Engineer: The target is a LytR/AlgR family response regulator transcription factor from an unclassified Flavihumibacter.

Target sequence: MQLHELYIRNNNRRYRVALEDILLVESSNNYCRIHTTAKKSHLVRRPLEDLADKLPAEAFIRIHKSYIIGRSHIQFFEGYNVQVNDKRLPIGRAYYNELMKSMVVF

Starting binder: VEDAASDEAVERVIRAIRRFIRALRREPSPDGAFWARRKENLLRSGERAYERASSEEERERLMSVMFELARAP

Here is the predicted structure of the unmutated complex.
């Protein structure tokens, strides 16, 4: 069975976030900001690795020590950057070669 | 009304974070336990304000300044 959503706790509520709506996860220190297609973000106090462990690799890819992106929202790659919606994100040196090898390019 | 009180609390935290970021940028060597502890305390204050914020706009503004702070050296 495939994972379809995350639940994010805020106060006494668990907010549903559909995986298909996640553009990217941005992290710093022990905080992650989950950006969604509805121009809303969710704050999670967790290291990026915790989210990486839960997010399916078929739908998400880590491009940087600080960024995981939703594959279905990638618009284009340019140099050492990727465009996701209105955001231009850097590709980390440790991630670049494997990412380039994984693309089917015509 | 509670929305007005929540908005004031959110604005106080945003201002405190912005002041601290400016102070960090002016310090020649902002290292040491004092600066690290204050950064962490402000991030925790931001998290608490985020949980109590009355609107999505306030939450987005808080997250933006919190991530700016978290990335500061």
């Amino acid at each position: 069975m495939q994972l379809h959503e995350l639940y994010i706790r805020n106060n006494n509520r668990r907010y549903r976030v559909a995986l298909e709506d996640i553009l990217l996860v941005e992290s710093s220190n022990n905080y992650c900001r989950i950006h969604t297609t509805a121009k809303k973000s969710h704050l999670v106090r967790r290291p990026l690795e915790d989210l990486a462990d839960k997010l399916p690799a078929e739908a998400f890819i880590r491009i940087h020590k600080s960024y995981i992106i939703g594959r279905s929202h990638i618009q284009f790659f340019e140099g050492y950057n990727v465009q996701v919606n209105d955001k231009r994100l850097p590709i980390g040196r440790a991630y670049y070669n494997e990412l380039m090898k994984s693309m089917v390019v015509f | 009304v509670e929305d007005a009180a929540s908005d004031e609390a959110v604005e106080r935290v945003i201002r405190a974070i912005r002041r601290f970021i400016r102070a960090l940028r002016r310090e020649p060597s902002p290292d040491g336990a004092f600066w690290a502890r204050r950064k962490e305390n402000l991030l925790r204050s931001g998290e608490r304000a985020y949980e109590r914020a009355s609107s999505e706009e306030e939450r987005e503004r808080l997250m933006s300044v919190m991530f700016e702070l978290a990335r500061a050296p």

Analyst: All structures and binding outcomes here are computed predictions, not measurements.

Engineer: The first binder mutant has aspartate in place of Glu47, alanine in place of Glu56, isoleucine in place of Glu60 and glycine in place of Ala70. What happens?

Analyst: On the target, Glu47 contacts Tyr31 and Arg45, Glu56 meets Lys40, Glu60 engages Arg33, Lys40 and Ser41, and Ala70 hydrogen-bonds to Ser28. The predicted effect is about neutral, so the starting design stays. Asp47 keeps the hydrogen bond and salt bridge, while the other three only graze the target. The binder shifts, and new contacts with target Arg45 and Tyr31 may compensate.

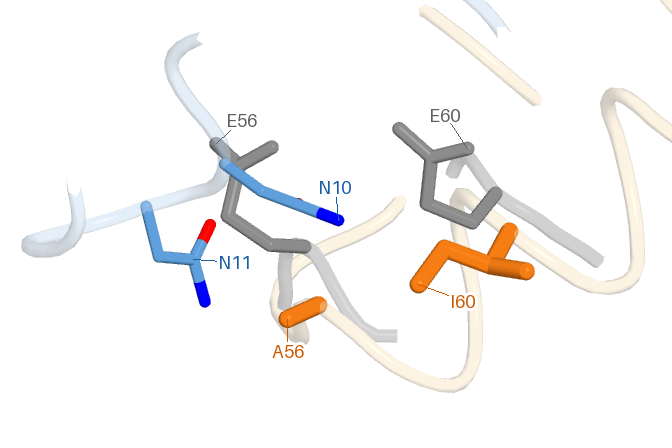
Isoleucine in place of Glu60 and alanine in place of Glu56 near target Asn10 and Asn11, with the old binder overlaid on the new pose (old side chains gray, new orange, target blue). The close-ups each come from a single predicted structure, whose polar contacts are dashed; the text counts only contacts that most of the models share.

Engineer: What about valine in place of Leu43, leucine in place of Glu47, aspartate in place of Glu56 and threonine in place of Arg71?

Analyst: Binder Leu43 and Glu56 rest against target Tyr31 and Lys40, while Glu47 and Arg71 pair with target Arg45 and Glu26. The calculation disfavors this mutant and cannot place it reliably. Losing two salt bridges may be why.

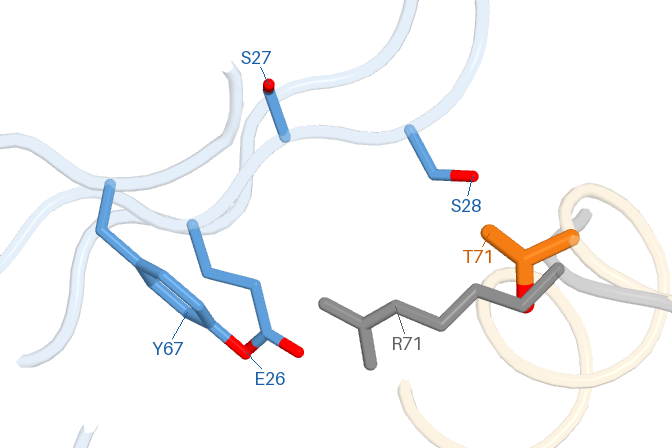
Threonine in place of Arg71, overlaid on the earlier pose, near target Glu26, Ser28 and Tyr67.

Engineer: And methionine in place of Lys39, lysine in place of Arg44, leucine in place of Glu51 and arginine in place of Glu60?

Analyst: In that order, the originals graze target Asn29, lie against target Arg45, hydrogen-bond to target Asn11 and pair with target Arg33. The predicted effect is strongly negative. No dependable arrangement emerges, but Arg60 would plausibly be repelled by target Arg33 and Lys40.

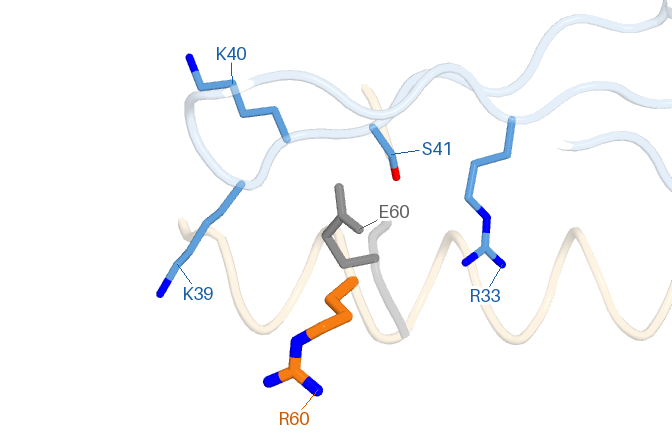
Arginine in place of Glu60, near target Arg33, Lys40 and Ser41.

Engineer: How about isoleucine in place of Met63 and methionine in place of Phe67?

Analyst: Met63 lies against target Arg33 and Ser41 through Leu43. Phe67 covers target Glu26 through Ser28 and Tyr31 through Arg33. The calculation strongly favors this mutant, making it the best design so far. The new residues cover nearly the same surface, and binder Arg71 gains a hydrogen bond to target Ser28, though Ser64 loses one to target Arg33. The pair may fit the target's strands more comfortably, but neither change can be credited alone.

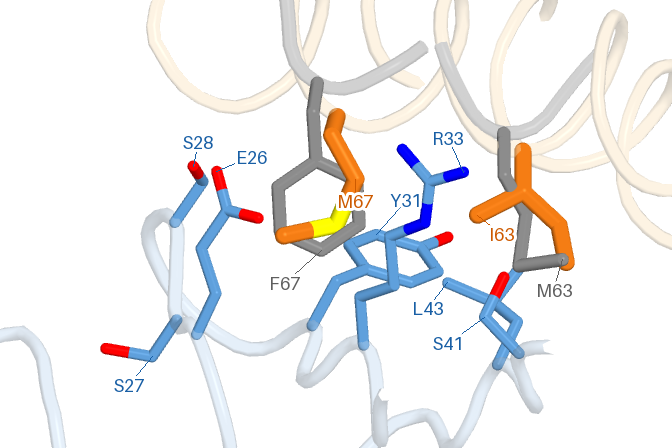
Methionine in place of Phe67 and isoleucine in place of Met63, near target Tyr31, Arg33 and Leu43.

Engineer: From there, what of arginine in place of Lys39, glutamine in place of Glu51, leucine in place of Ile63 and alanine in place of Ser64?

Analyst: Only Ile63 makes substantial contact, with target Arg33, Ser41 and Leu43. The predicted effect is negative. Leu63 keeps those partners, but binder Met67 and Arg71 lose contacts with target Ser28, which may explain the decline.

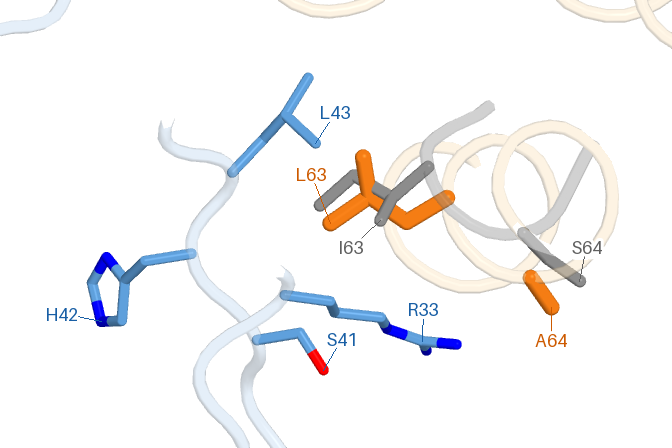
Leucine in place of Ile63 and alanine in place of Ser64, near target Arg33, Ser41 and Leu43.

Engineer: And methionine in place of Glu47 with threonine in place of Met67?

Analyst: Glu47 holds target Tyr31 and Arg45, and Met67 spans the patch around target Ser28 and Arg33. This pair is heavily disfavored. The binder moves, with Met47 against target Leu43 through Arg45 and Thr67 hydrogen-bonded to target Arg33. Positions 47 and 60 both lose their salt bridges, probably outweighing those gains.

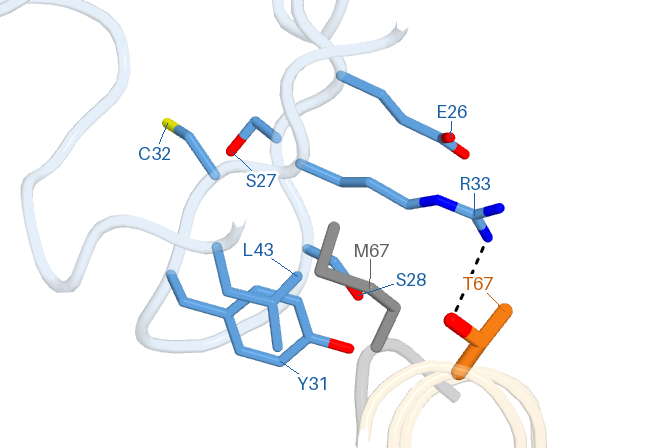
Threonine in place of Met67, near target Glu26, Tyr31 and Arg33.

Engineer: What follows from tyrosine in place of Leu43, glutamine in place of both Arg44 and Glu51, and alanine in place of Glu60?

Analyst: The first three sit by target Tyr31, Arg45 and Asn11, respectively, while Glu60 bonds to target Arg33 and Ser41. The calculation strongly disfavors the mutant. Tyr43 still meets target Tyr31 and Gln51 settles against target Asn11, but Ala60 hardly reaches the target. The missing carboxylate is a likely cause.

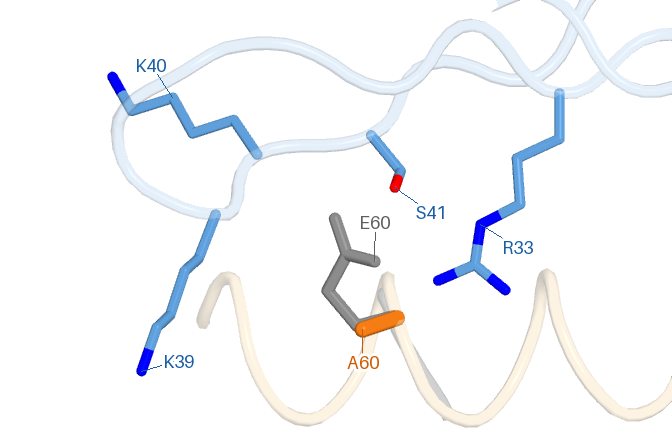
Alanine in place of Glu60, near target Arg33, Lys40 and Ser41.

Engineer: How about glycine in place of Glu40, isoleucine in place of Glu47, asparagine in place of Ile63 and glutamine in place of Met67?

Analyst: Both glutamates pair with target Arg45, while Ile63 and Met67 both press against target Arg33. The predicted effect is large and negative, with no reliable placement. Removing salt bridges while making the packing surface polar probably costs too much.

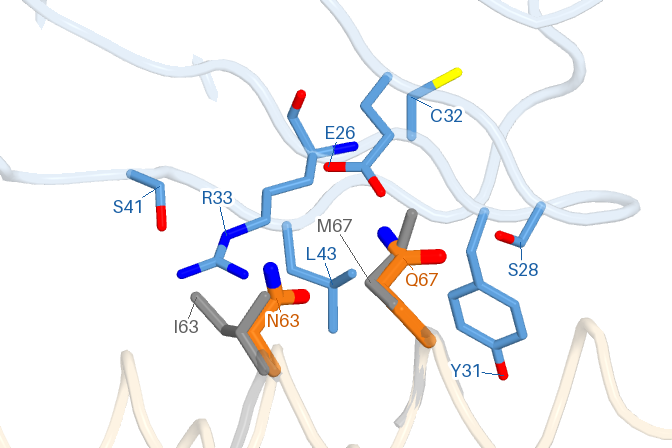
Glutamine in place of Met67 and asparagine in place of Ile63, overlaid on the earlier pose, near target Tyr31, Arg33 and Leu43.

Engineer: And glutamate in place of Arg44 with phenylalanine in place of Met67?

Analyst: Arg44 sits near the like-charged target Arg45, and Met67 covers the patch including target Tyr31. The calculation disfavors this pair. Glu44 finds no steady partner, and binder Phe67 and Glu47 are both out of contact with target Tyr31. The rigid ring may seat less well than flexible methionine.

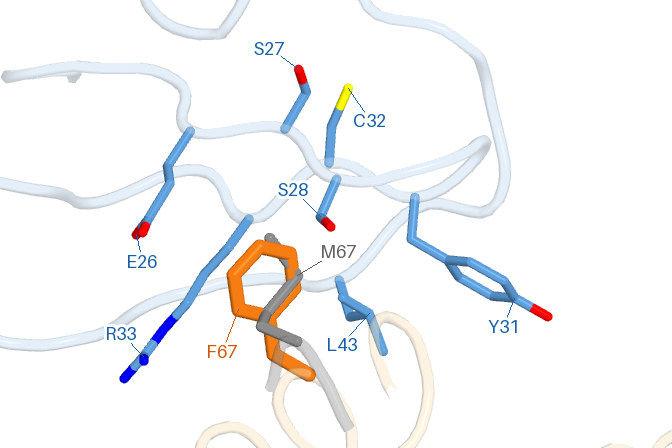
Phenylalanine in place of Met67, near target Tyr31, Arg33 and Leu43.

Engineer: What about asparagine in place of Glu47 and valine in place of Ile63?

Analyst: Glu47 bonds to target Tyr31 and Arg45, and Ile63 touches target Arg33, Ser41 and Leu43. A strongly negative effect is predicted. Asn47 only brushes its partners, and Val63 loses target Ser41. Shorter reach and the lost charge may both contribute.

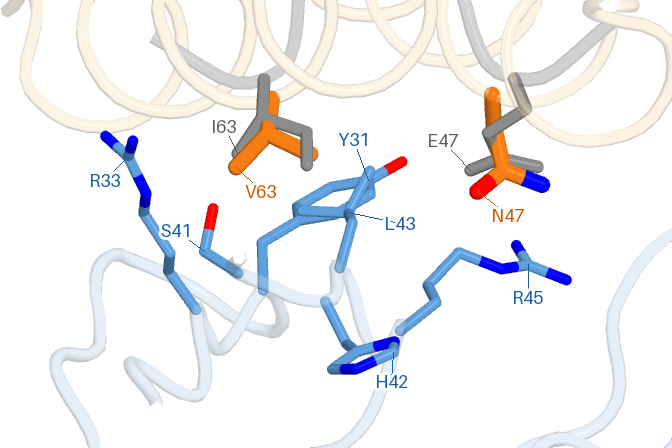
Valine in place of Ile63 and asparagine in place of Glu47, near target Tyr31, Ser41 and Arg45.

Engineer: And histidine in place of Val1, glycine in place of Glu51, aspartate in place of Ser64 and isoleucine in place of Ala70?

Analyst: Val1 has no steady contact, Glu51 grazes target Asn10 and Asn11, Ser64 grazes target Arg33, and Ala70 rests on target Ser28. This mutant is favored and becomes the best design so far. Asp64 forms a salt bridge with target Arg33. Ile70 covers target Ser28 and Tyr31, and its backbone bonds to target Asn29. His1 and Gly51 make little or no contact, but binder Glu47, Arg48 and Arg52 gain hydrogen bonds to target Asn10 or Asn11. Together these gains probably outweigh some packing lost by Glu47 and Met67.

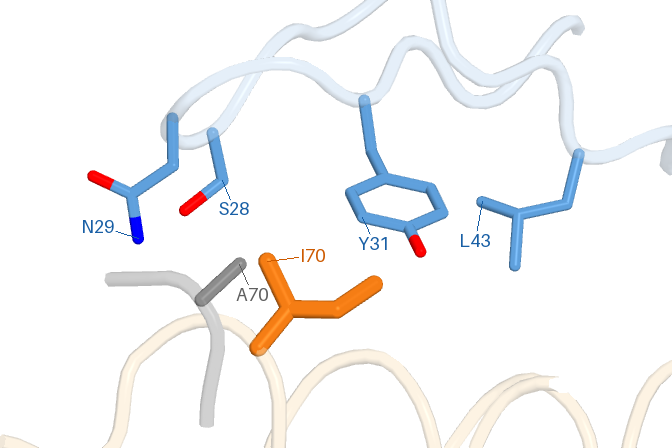
Isoleucine in place of Ala70, near target Ser28, Asn29 and Tyr31.

Engineer: On that design, what of alanine in place of Asp31 and glutamine in place of Arg59?

Analyst: Asp31 lies in a loop without steady target contact. Arg59 leans on target Lys40 despite their like charges, and bonds to the backbone of target Ser41. The calculation heavily disfavors the mutant, leaving its position uncertain. Arginine's contacts may outweigh the repulsion, or Asp31 may support the binder's fold.

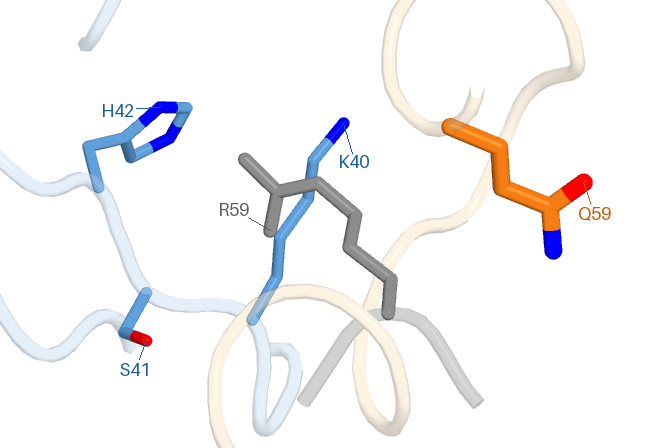
Glutamine in place of Arg59, overlaid on the earlier pose, near target Lys40, Ser41 and His42.

Engineer: How about leucine in place of each of Glu47, Gly51 and Arg52, plus alanine in place of Tyr50?

Analyst: The first three lie by target Asn10 and Asn11, while Tyr50 rests on target Leu43 and bonds to its backbone. The predicted effect is sharply negative, and no trustworthy complex appears. Leucines probably suit that polar patch poorly, and alanine lacks tyrosine's ring and hydroxyl.

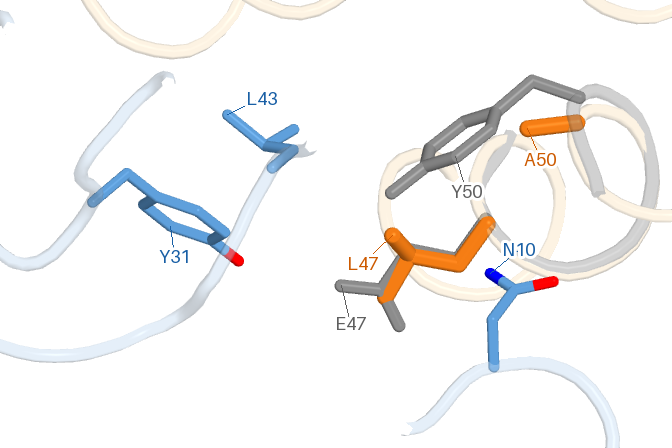
Leucine in place of Glu47 and alanine in place of Tyr50, overlaid on the earlier pose, near target Asn10, Tyr31 and Leu43.

Engineer: And aspartate in place of Glu56 with valine in place of Glu60?

Analyst: Glu56 pairs with target Lys40, and Glu60 engages target Arg33, Lys40 and Ser41. The mutant is disfavored. Asp56 keeps its salt bridge, but Val60 merely touches target Lys40, and binder Tyr50 leaves target Leu43. The lost polar bonds are a plausible cause.

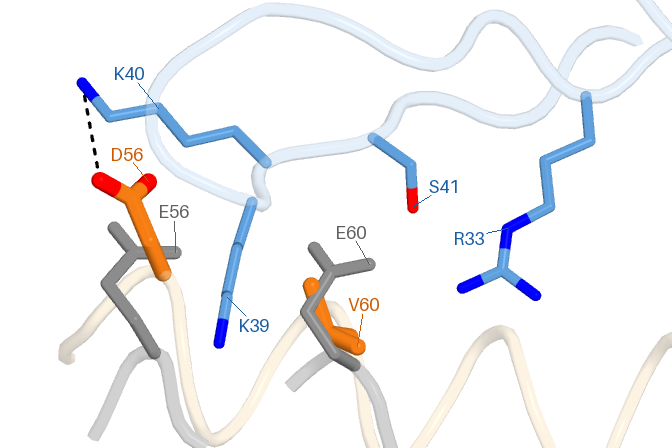
Valine in place of Glu60 and aspartate in place of Glu56, near target Arg33, Lys40 and Ser41.

Engineer: What about glutamine in place of Arg59, aspartate in place of Glu60, serine in place of Met66 and proline in place of Arg71?

Analyst: Arg59 and Glu60 bond to target Ser41, Met66 lies on target Leu43, and Glu60 and Arg71 pair with target Arg33 and Glu26. The calculation strongly disfavors this mutant and finds no convincing placement. Contacts along the third helix probably weaken together, and proline may distort its end.

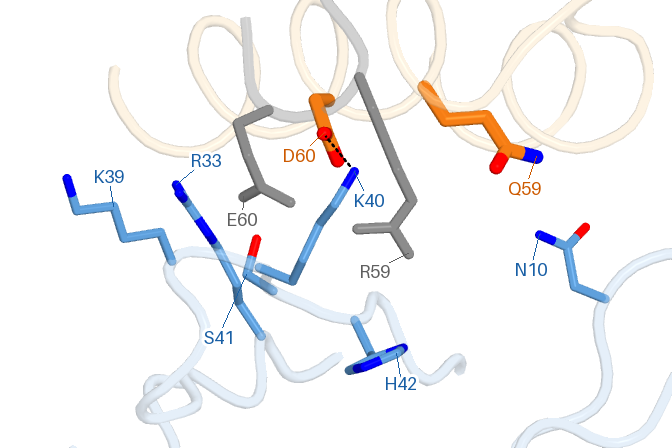
Aspartate in place of Glu60 and glutamine in place of Arg59, near target Arg33, Lys40 and Ser41.

Engineer: And isoleucine in place of Leu43, serine in place of Arg48, and glutamine in place of both Tyr50 and Glu56?

Analyst: Their target partners are Tyr31, Asn11, Leu43 and Lys40, respectively. The predicted effect is negative. The first three keep their contacts, but Gln56 trades the salt bridge for hydrogen bonds to the target's backbone, and binder Arg52 loses target Asn11. Those losses may matter, although Glu47 regains its pairing with target Arg45.

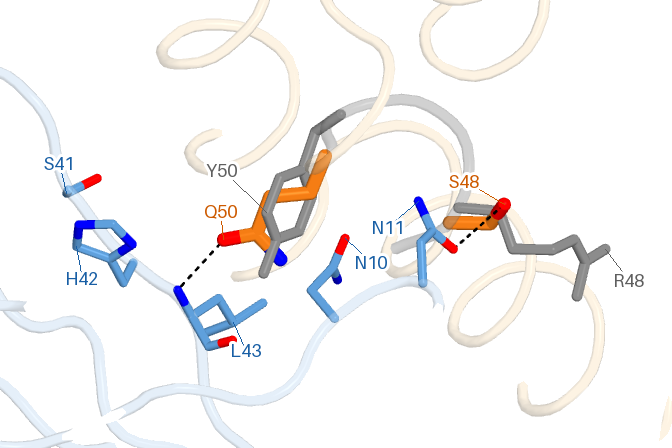
Glutamine in place of Tyr50 and serine in place of Arg48, near target Asn10, Asn11 and Leu43.

Engineer: Which design is best overall?

Analyst: The one carrying Ile63 and Met67 together with His1, Gly51, Asp64 and Ile70. The calculation strongly favors it over the start and models its interface confidently.

Final binder: HEDAASDEAVERVIRAIRRFIRALRREPSPDGAFWARRKENLLRSGERAYGRASSEEERERLIDVMMELIRAP

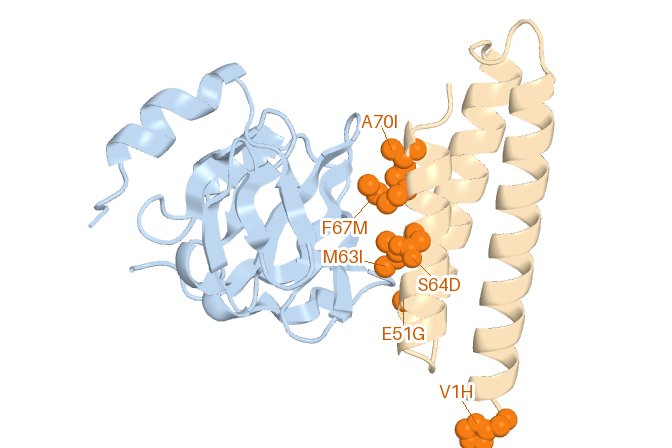
The final complex, with the target pale blue, the binder pale orange and side chains that differ from the start as orange spheres.

Engineer: What does this target want from a binder?

Analyst: The predictions favor hydrophobic packing ringed by complementary charges, though every change comes in a combination, so individual roles are inferred. The packing comes from binder Ile63 and Met67 against target Arg33, Leu43 and Ile70 against target Tyr31, and Tyr50 and Met66 against target Leu43.

Around that, they favor acids at binder positions 60 and 64 for target Arg33, at 56 for target Lys40, and at 40 and 47 near target Arg45. Arginines at binder positions 52, 59 and 71 serve target Asn11, Ser41 and Glu26, respectively.

Disfavored combinations include those with polar residues at 63 or 67, leucine or valine at 63, phenylalanine at 67, an uncharged residue at 47 or glutamine at 59. The predictions also favor keeping Glu60, whose replacement is tolerated only in one mutant where the binder shifts.